Interviewer: A methionine on a helix of Pseudovibrio acylphosphatase lies beneath our binder, a nanobody.

The target sequence is: MKTSHFSISGLVQGVGYRAWLHRKAELLGVSGWCKNREDGSVEVVVTGEQEKVDALLMAVQKGPSGASVKSVSLLEKVPDEVGPFRVEY

The starting nanobody is: EVQLVESGGGVVQPGGSLRLSCAASGFTFSDYIMSWVRQAPGKGPEWVSSISGGSGATYYADSVKGRFTISRDNSKNTLYLQMNSLRPEDTALYYCAREWLRFNIYSDKSSQGTLVTVSS

How do they meet?

Designer: The binder's Ile33, Ser50 and Tyr59 gather around that methionine, Met58, while its Trp100 rests against target Gln61. Numbering is sequential along each chain, without an antibody scheme. All structures and outcomes here are computed predictions, and experiments might show otherwise.

Interviewer: The first round is S55G, removing a serine side chain that leans on target Glu51. Tighter or looser binding?

Designer: Tighter, by prediction, so this becomes the baseline. Gly55 only grazes Glu51, but the binder's Ser52 and the backbones of Gly54 and Gly56 now hydrogen-bond to it. Glycine probably lets the loop curl around the carboxylate.

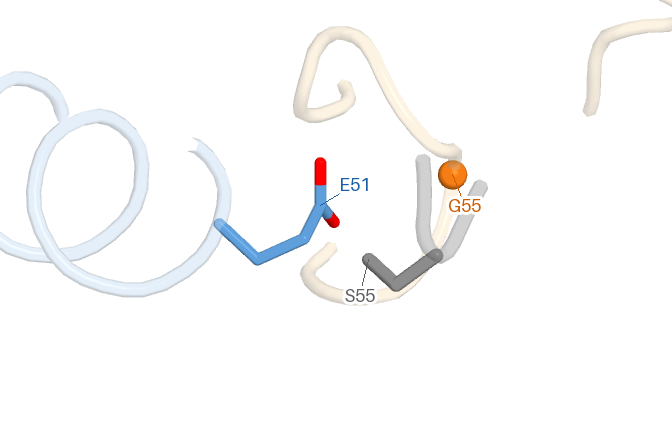
S55G beside target Glu51, with the old side chain gray, the new residue orange and the target blue. Throughout, dashed lines are the polar contacts of just the one model drawn; some don't hold up in repeat predictions, and the text doesn't count them.

Interviewer: G55Y+G56K replaces two of those glycines beside Glu51. Is that an improvement?

Designer: No, a predicted regression. Tyr55 hardly reaches Glu51, and Lys56 lies against it without the backbone hydrogen bond. Losing that bond may outweigh adding a complementary charge, though either edit could be responsible.

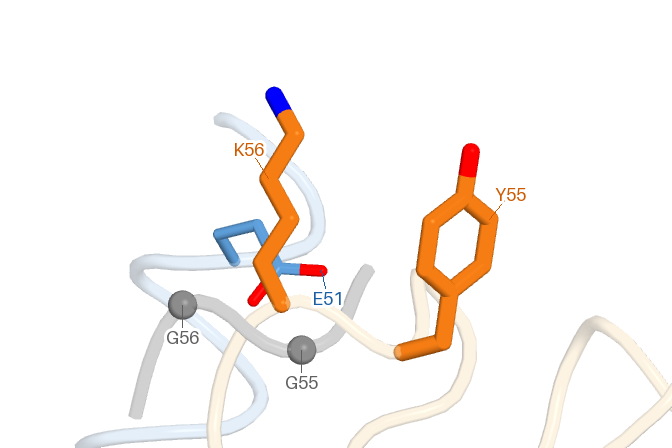
G55Y+G56K beside target Glu51.

Interviewer: F103G+Y106L replaces two aromatics with no lasting target contact. Does it weaken binding?

Designer: No, it strengthens predicted binding, and both edits stay. Gly103 skims target Lys70 and Ser71, while Leu106 makes no stable contact. Binder Glu99 gains a salt bridge to target Lys2, and binder Arg102 gains hydrogen bonds to Gln61. The loop may settle better, but neither edit can take sole credit.

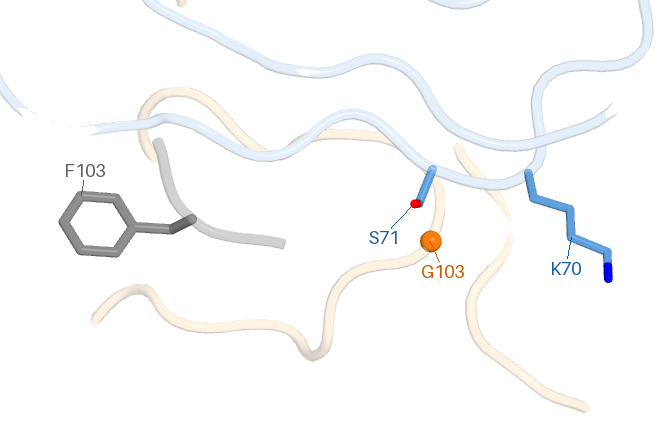
F103G near target Lys70 and Ser71, with the old binder laid onto the new pose.

Interviewer: I33P+G103R changes that glycine and the isoleucine touching target Asp54, Leu57 and Met58. Beneficial, detrimental or neutral?

Designer: Severely detrimental in the prediction, which finds no reliable bound arrangement. Proline could remove hydrophobic packing and distort the backbone, or arginine could crowd its loop.

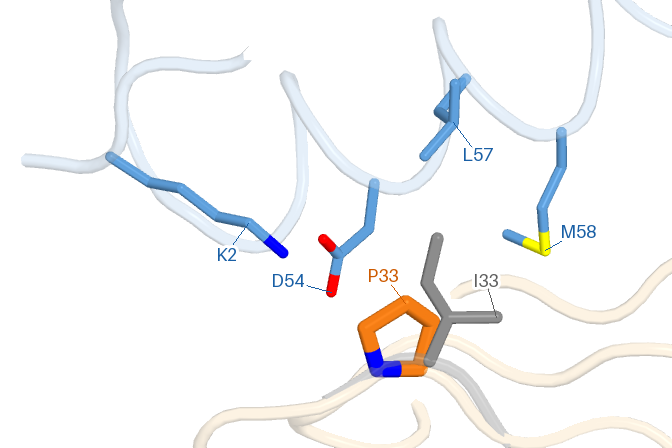
I33P laid onto the earlier pose, near target Lys2, Asp54, Leu57 and Met58.

Interviewer: G56S+G103A alters the glycines bonding to Glu51 and skimming Lys70 and Ser71, respectively. Will the target be bound less tightly?

Designer: No, about equally tightly as modelled, so the baseline stands. Ser56 keeps the backbone bond to Glu51 and adds one from its side chain. Ala103 has no steady contact, and the Lys2 salt bridge disappears. Gains and losses may cancel.

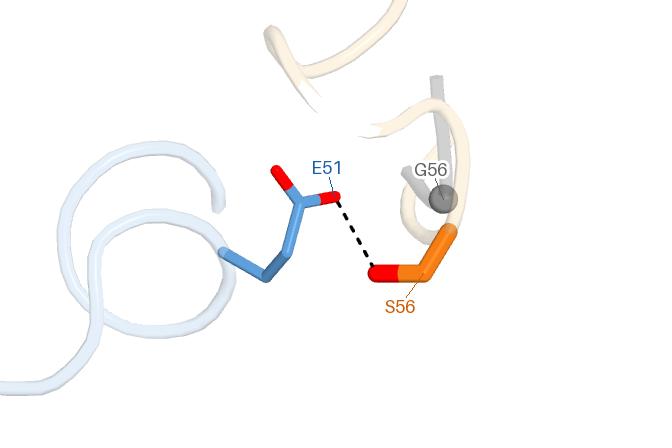
G56S beside target Glu51.

Interviewer: Binder Gly54 also bonds to Glu51 through its backbone. Tighter or looser after G54R?

Designer: Neither, really, by prediction, and glycine stays. Arg54 preserves that bond and rests against Glu51. The backbone seems to matter more here than side-chain charge.

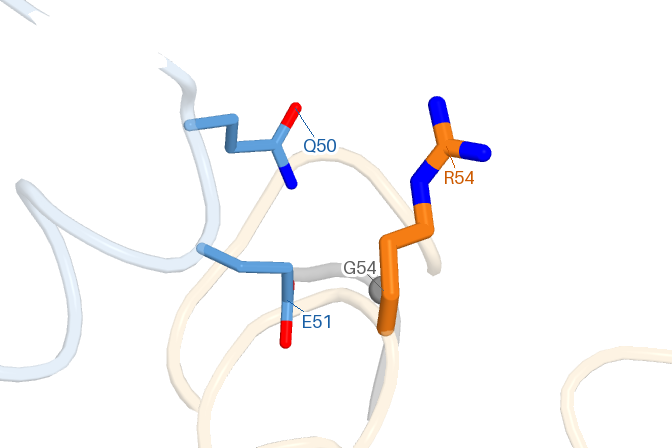
G54R near target Gln50 and Glu51.

Interviewer: G53Y+G56H replaces glycines whose backbones bond to target Asp54 and Glu51, respectively. Does binding improve?

Designer: No, a large regression is predicted, with no dependable placement of the binder. Two rings may be too much for a loop lying so close to the helix.

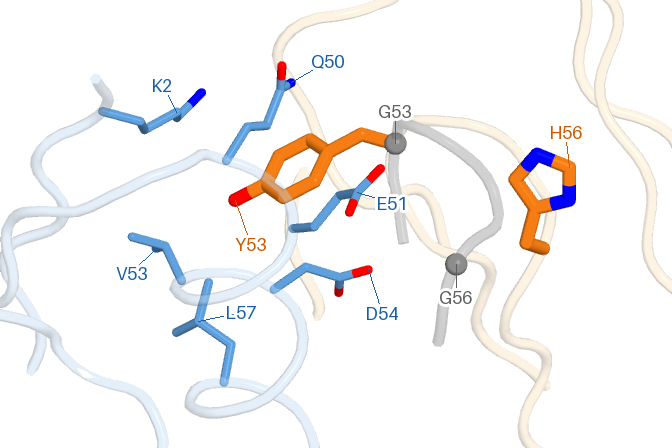
G53Y+G56H near target residues including Gln50, Glu51 and Asp54.

Interviewer: The backbone of binder Ser30 hydrogen-bonds to target Gln50. Does S30G weaken binding?

Designer: No, modelled binding looks unaffected. Glycine makes the same bond, suggesting the hydroxyl is dispensable. The baseline keeps serine.

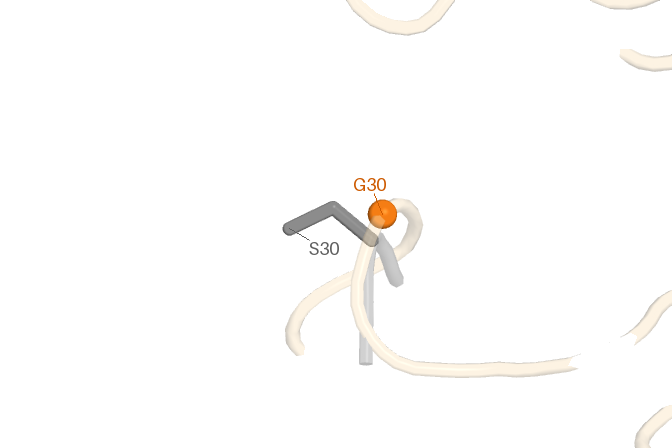
S30G, with no target residue close enough to draw.

Interviewer: G54Y+G55H replaces one glycine that bonds to Glu51 and another that grazes it. Beneficial, detrimental or neutral?

Designer: Strongly detrimental, as computed, and no convincing complex emerges. Since position 54 accepts arginine, size there is an incomplete explanation. Losing Gly55, or placing two rings together, may disrupt the turn.

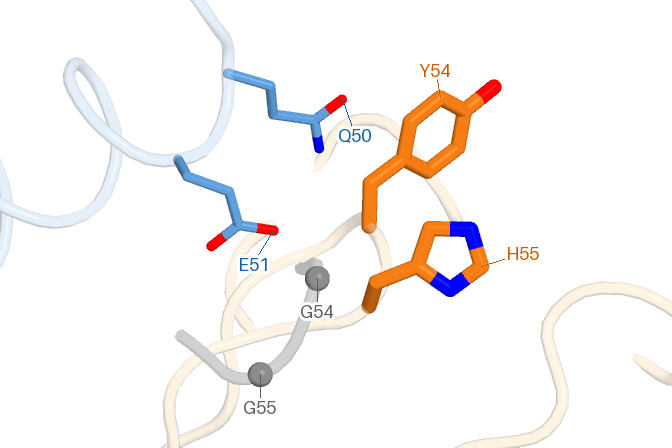
G54Y+G55H near target Gln50 and Glu51.

Interviewer: This round is G56Y alone, at a glycine with a backbone bond to Glu51. Is the target held less tightly?

Designer: Yes, less tightly in the prediction. Tyr56 touches Glu51 but loses the bond, as lysine does. Serine keeps it, so larger side chains probably displace the backbone.

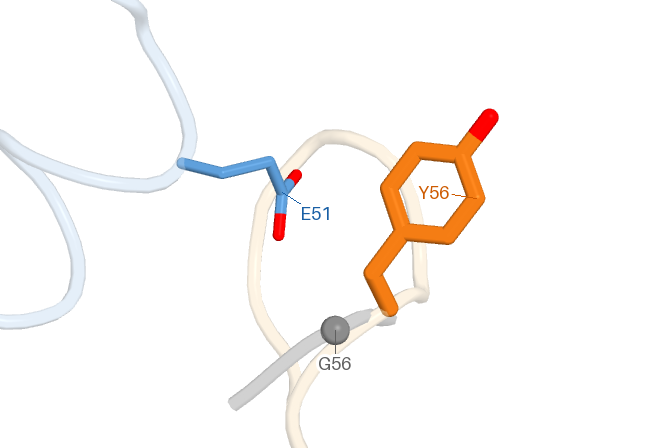
G56Y beside target Glu51.

Interviewer: Binder Gly55 has only a glancing contact with Glu51. Tighter or looser with G55R?

Designer: Looser, the model predicts. Arg55 forms a salt bridge and a backbone bond with Glu51, but binder Gly54 loses its own bond, and packing against target Leu57 and Ala59 is reduced. Glycine's freedom to bend appears worth more than the charge pair.

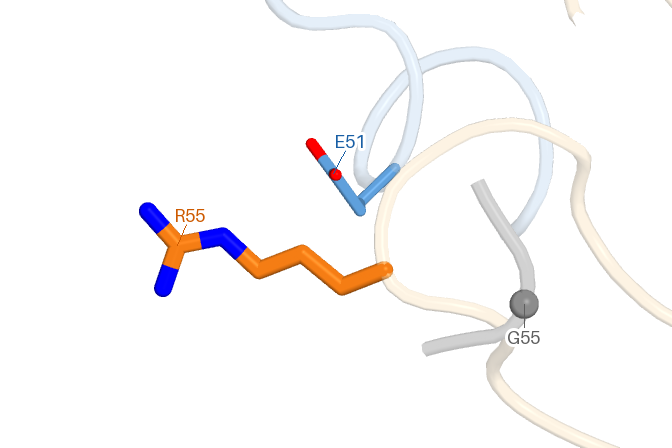
G55R beside target Glu51, with the old binder laid onto the new pose.

Interviewer: Binder Ser52 hydrogen-bonds to Glu51 and sits against Asp54. Is S52Q an improvement?

Designer: No, it is a major predicted regression, leaving no trustworthy pose. Glutamine can also hydrogen-bond, but is probably too long for the space serine occupies.

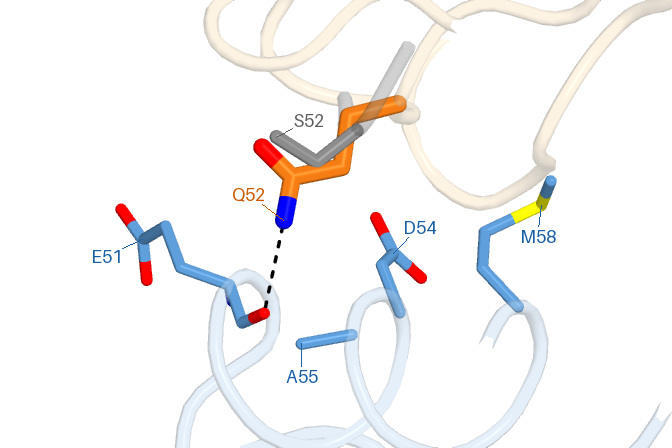
S52Q near target Glu51, Asp54, Ala55 and Met58.

Interviewer: Binder Tyr59 covers target Met58 and Ala59, while Arg102 bonds to target Gln61 and Val72 and lies along Val69, Lys70 and Ser71. Does Y59M+R102Q weaken binding?

Designer: No, predicted binding is about the same, and neither edit is kept. Met59 still covers Met58. Gln102 retains the backbone bonds to Gln61 and Val72 and hydrogen-bonds to the Val69 backbone, so the essential contacts apparently survive.

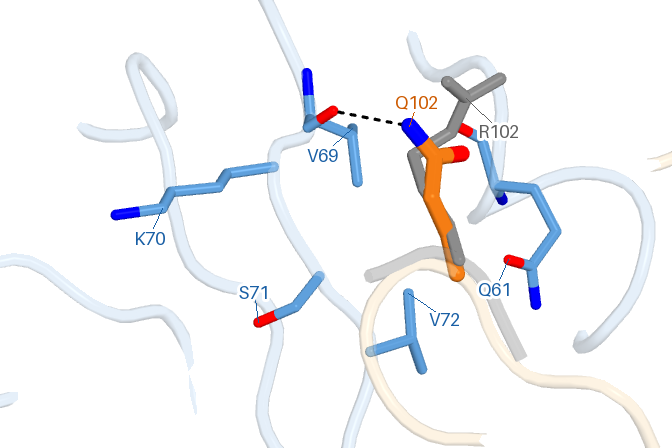
R102Q near target Gln61, Val69, Lys70, Ser71 and Val72.

Interviewer: Binder Asn104 bonds to the backbone of target Val72, and Ile105 has no stable contact. Which label suits N104F+I105Q: beneficial, detrimental or neutral?

Designer: Detrimental, by prediction. Neither new residue engages the target steadily, the Lys2 salt bridge goes, and binder Arg102 loses some contacts. Phenylalanine cannot replace asparagine's hydrogen bond, a plausible cause, although I105Q may contribute.

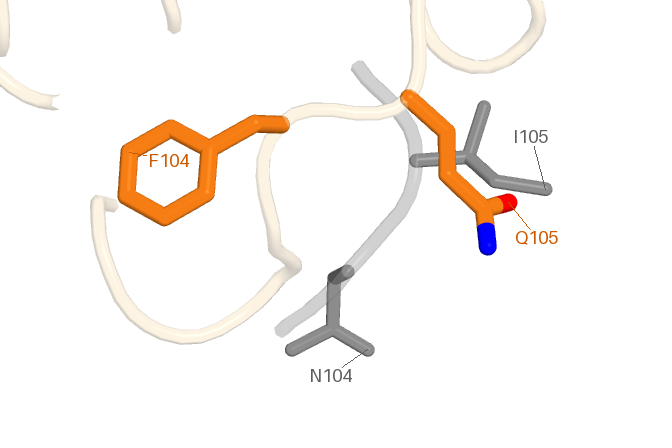
N104F+I105Q, with the old binder laid onto the new pose and no target residue close enough to draw.

Interviewer: Binder Ala57 just brushes target Glu51, Ala55 and Met58. Will the target be bound less tightly after A57Y?

Designer: No, more tightly as modelled, and the edit joins the baseline. Tyr57 packs against target Leu28, Glu51 and Ala55 and hydrogen-bonds to Lys52. Its ring likely covers surface that alanine cannot reach, with the hydroxyl supplying a polar tip.

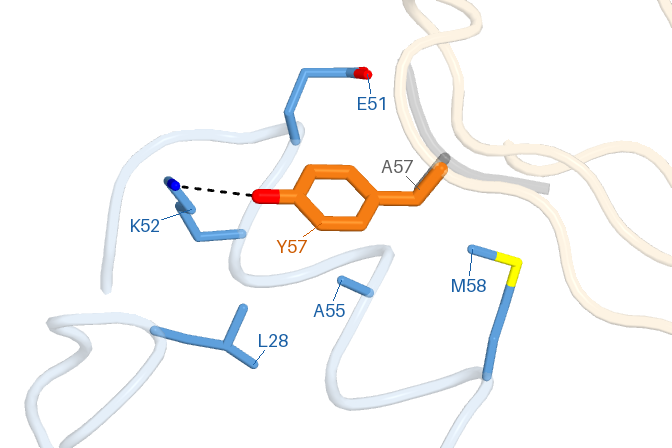
A57Y among target Leu28, Glu51, Lys52, Ala55 and Met58.

Interviewer: Binder Ser50 touches Met58. Tighter or looser after S50Y?

Designer: Looser is the prediction. Tyr50 still touches Met58, but binder Tyr59 loses its packing, and binder Asp62 loses a salt bridge to target Lys62. The added ring probably pushes its neighbours aside.

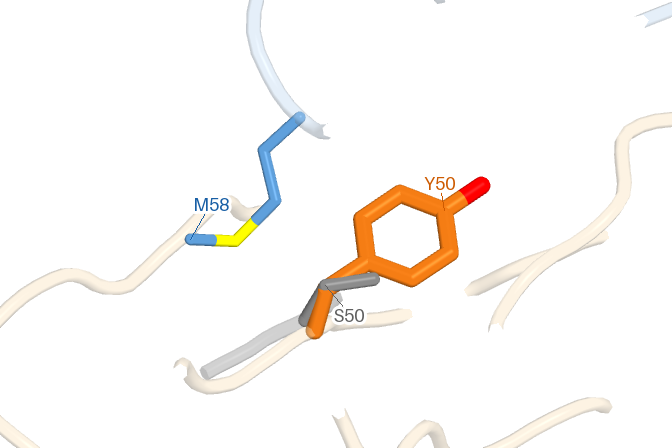
S50Y beside target Met58.

Interviewer: Binder Gly103 lightly contacts target Lys70 and Ser71. Does G103S represent an improvement?

Designer: No, a computed regression. Ser103 rests on Ser71, but binder Leu101, Arg102 and Asn104 lose contacts with target Leu57, Val69 and Val72, respectively. Glycine may seat this loop best. Alanine's neutral result comes alongside G56S, which could mask a cost.

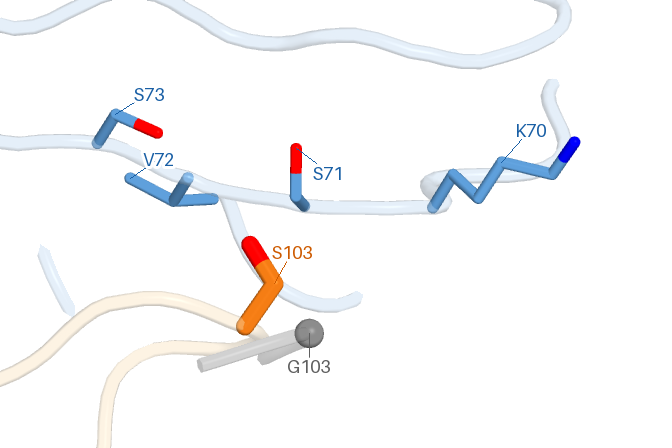
G103S near target Lys70, Ser71, Val72 and Ser73.

Interviewer: Which design ranks highest overall?

Designer: The one carrying S55G+A57Y+F103G+Y106L. Its predicted binding is far better than the starting design's, and its interface is modelled with confidence.

Its sequence is: EVQLVESGGGVVQPGGSLRLSCAASGFTFSDYIMSWVRQAPGKGPEWVSSISGGGGYTYYADSVKGRFTISRDNSKNTLYLQMNSLRPEDTALYYCAREWLRGNILSDKSSQGTLVTVSS

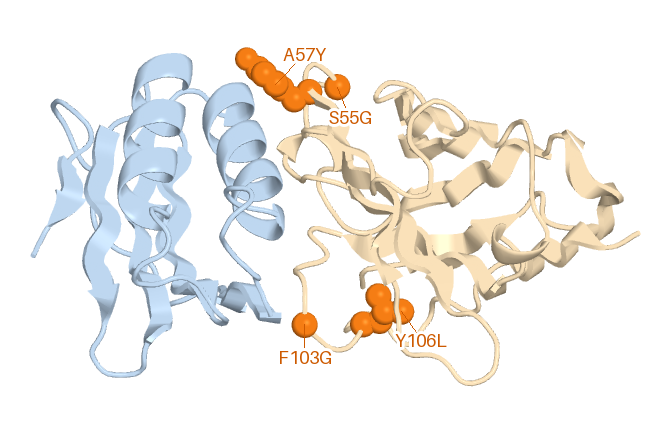
The final complex, with the target pale blue, the binder pale orange and side chains that differ from the start as orange spheres.

Interviewer: What does this target want from a binder?

Designer: The predictions favor a compact loop around target Glu51 and Asp54, with serine at binder position 52 and glycines from 53 to 56 offering backbone hydrogen bonds. Beside it, they favor tyrosine at 57 to reach target Leu28 and Lys52. Binder Ile33, a small residue at 50 and a hydrophobic one at 59 enclose Met58.

Toward the target's strands, binder Leu101 packs against Leu57, Val72 and Leu74, and binder Glu99 pairs with Lys2. The binder's backbone at 102 and its Asn104 hydrogen-bond to Val72, with glycine preferred between them.

The predictions disfavor larger side chains at 50 and 52, bulk at 55 and 56, and serine at 103. Paired edits also suggest caution with proline at 33 and rings at 53, 54 or 104. Positive charge near Glu51 brings no predicted gain, and added bulk seems to pay only where it reaches new surface while leaving existing contacts in place.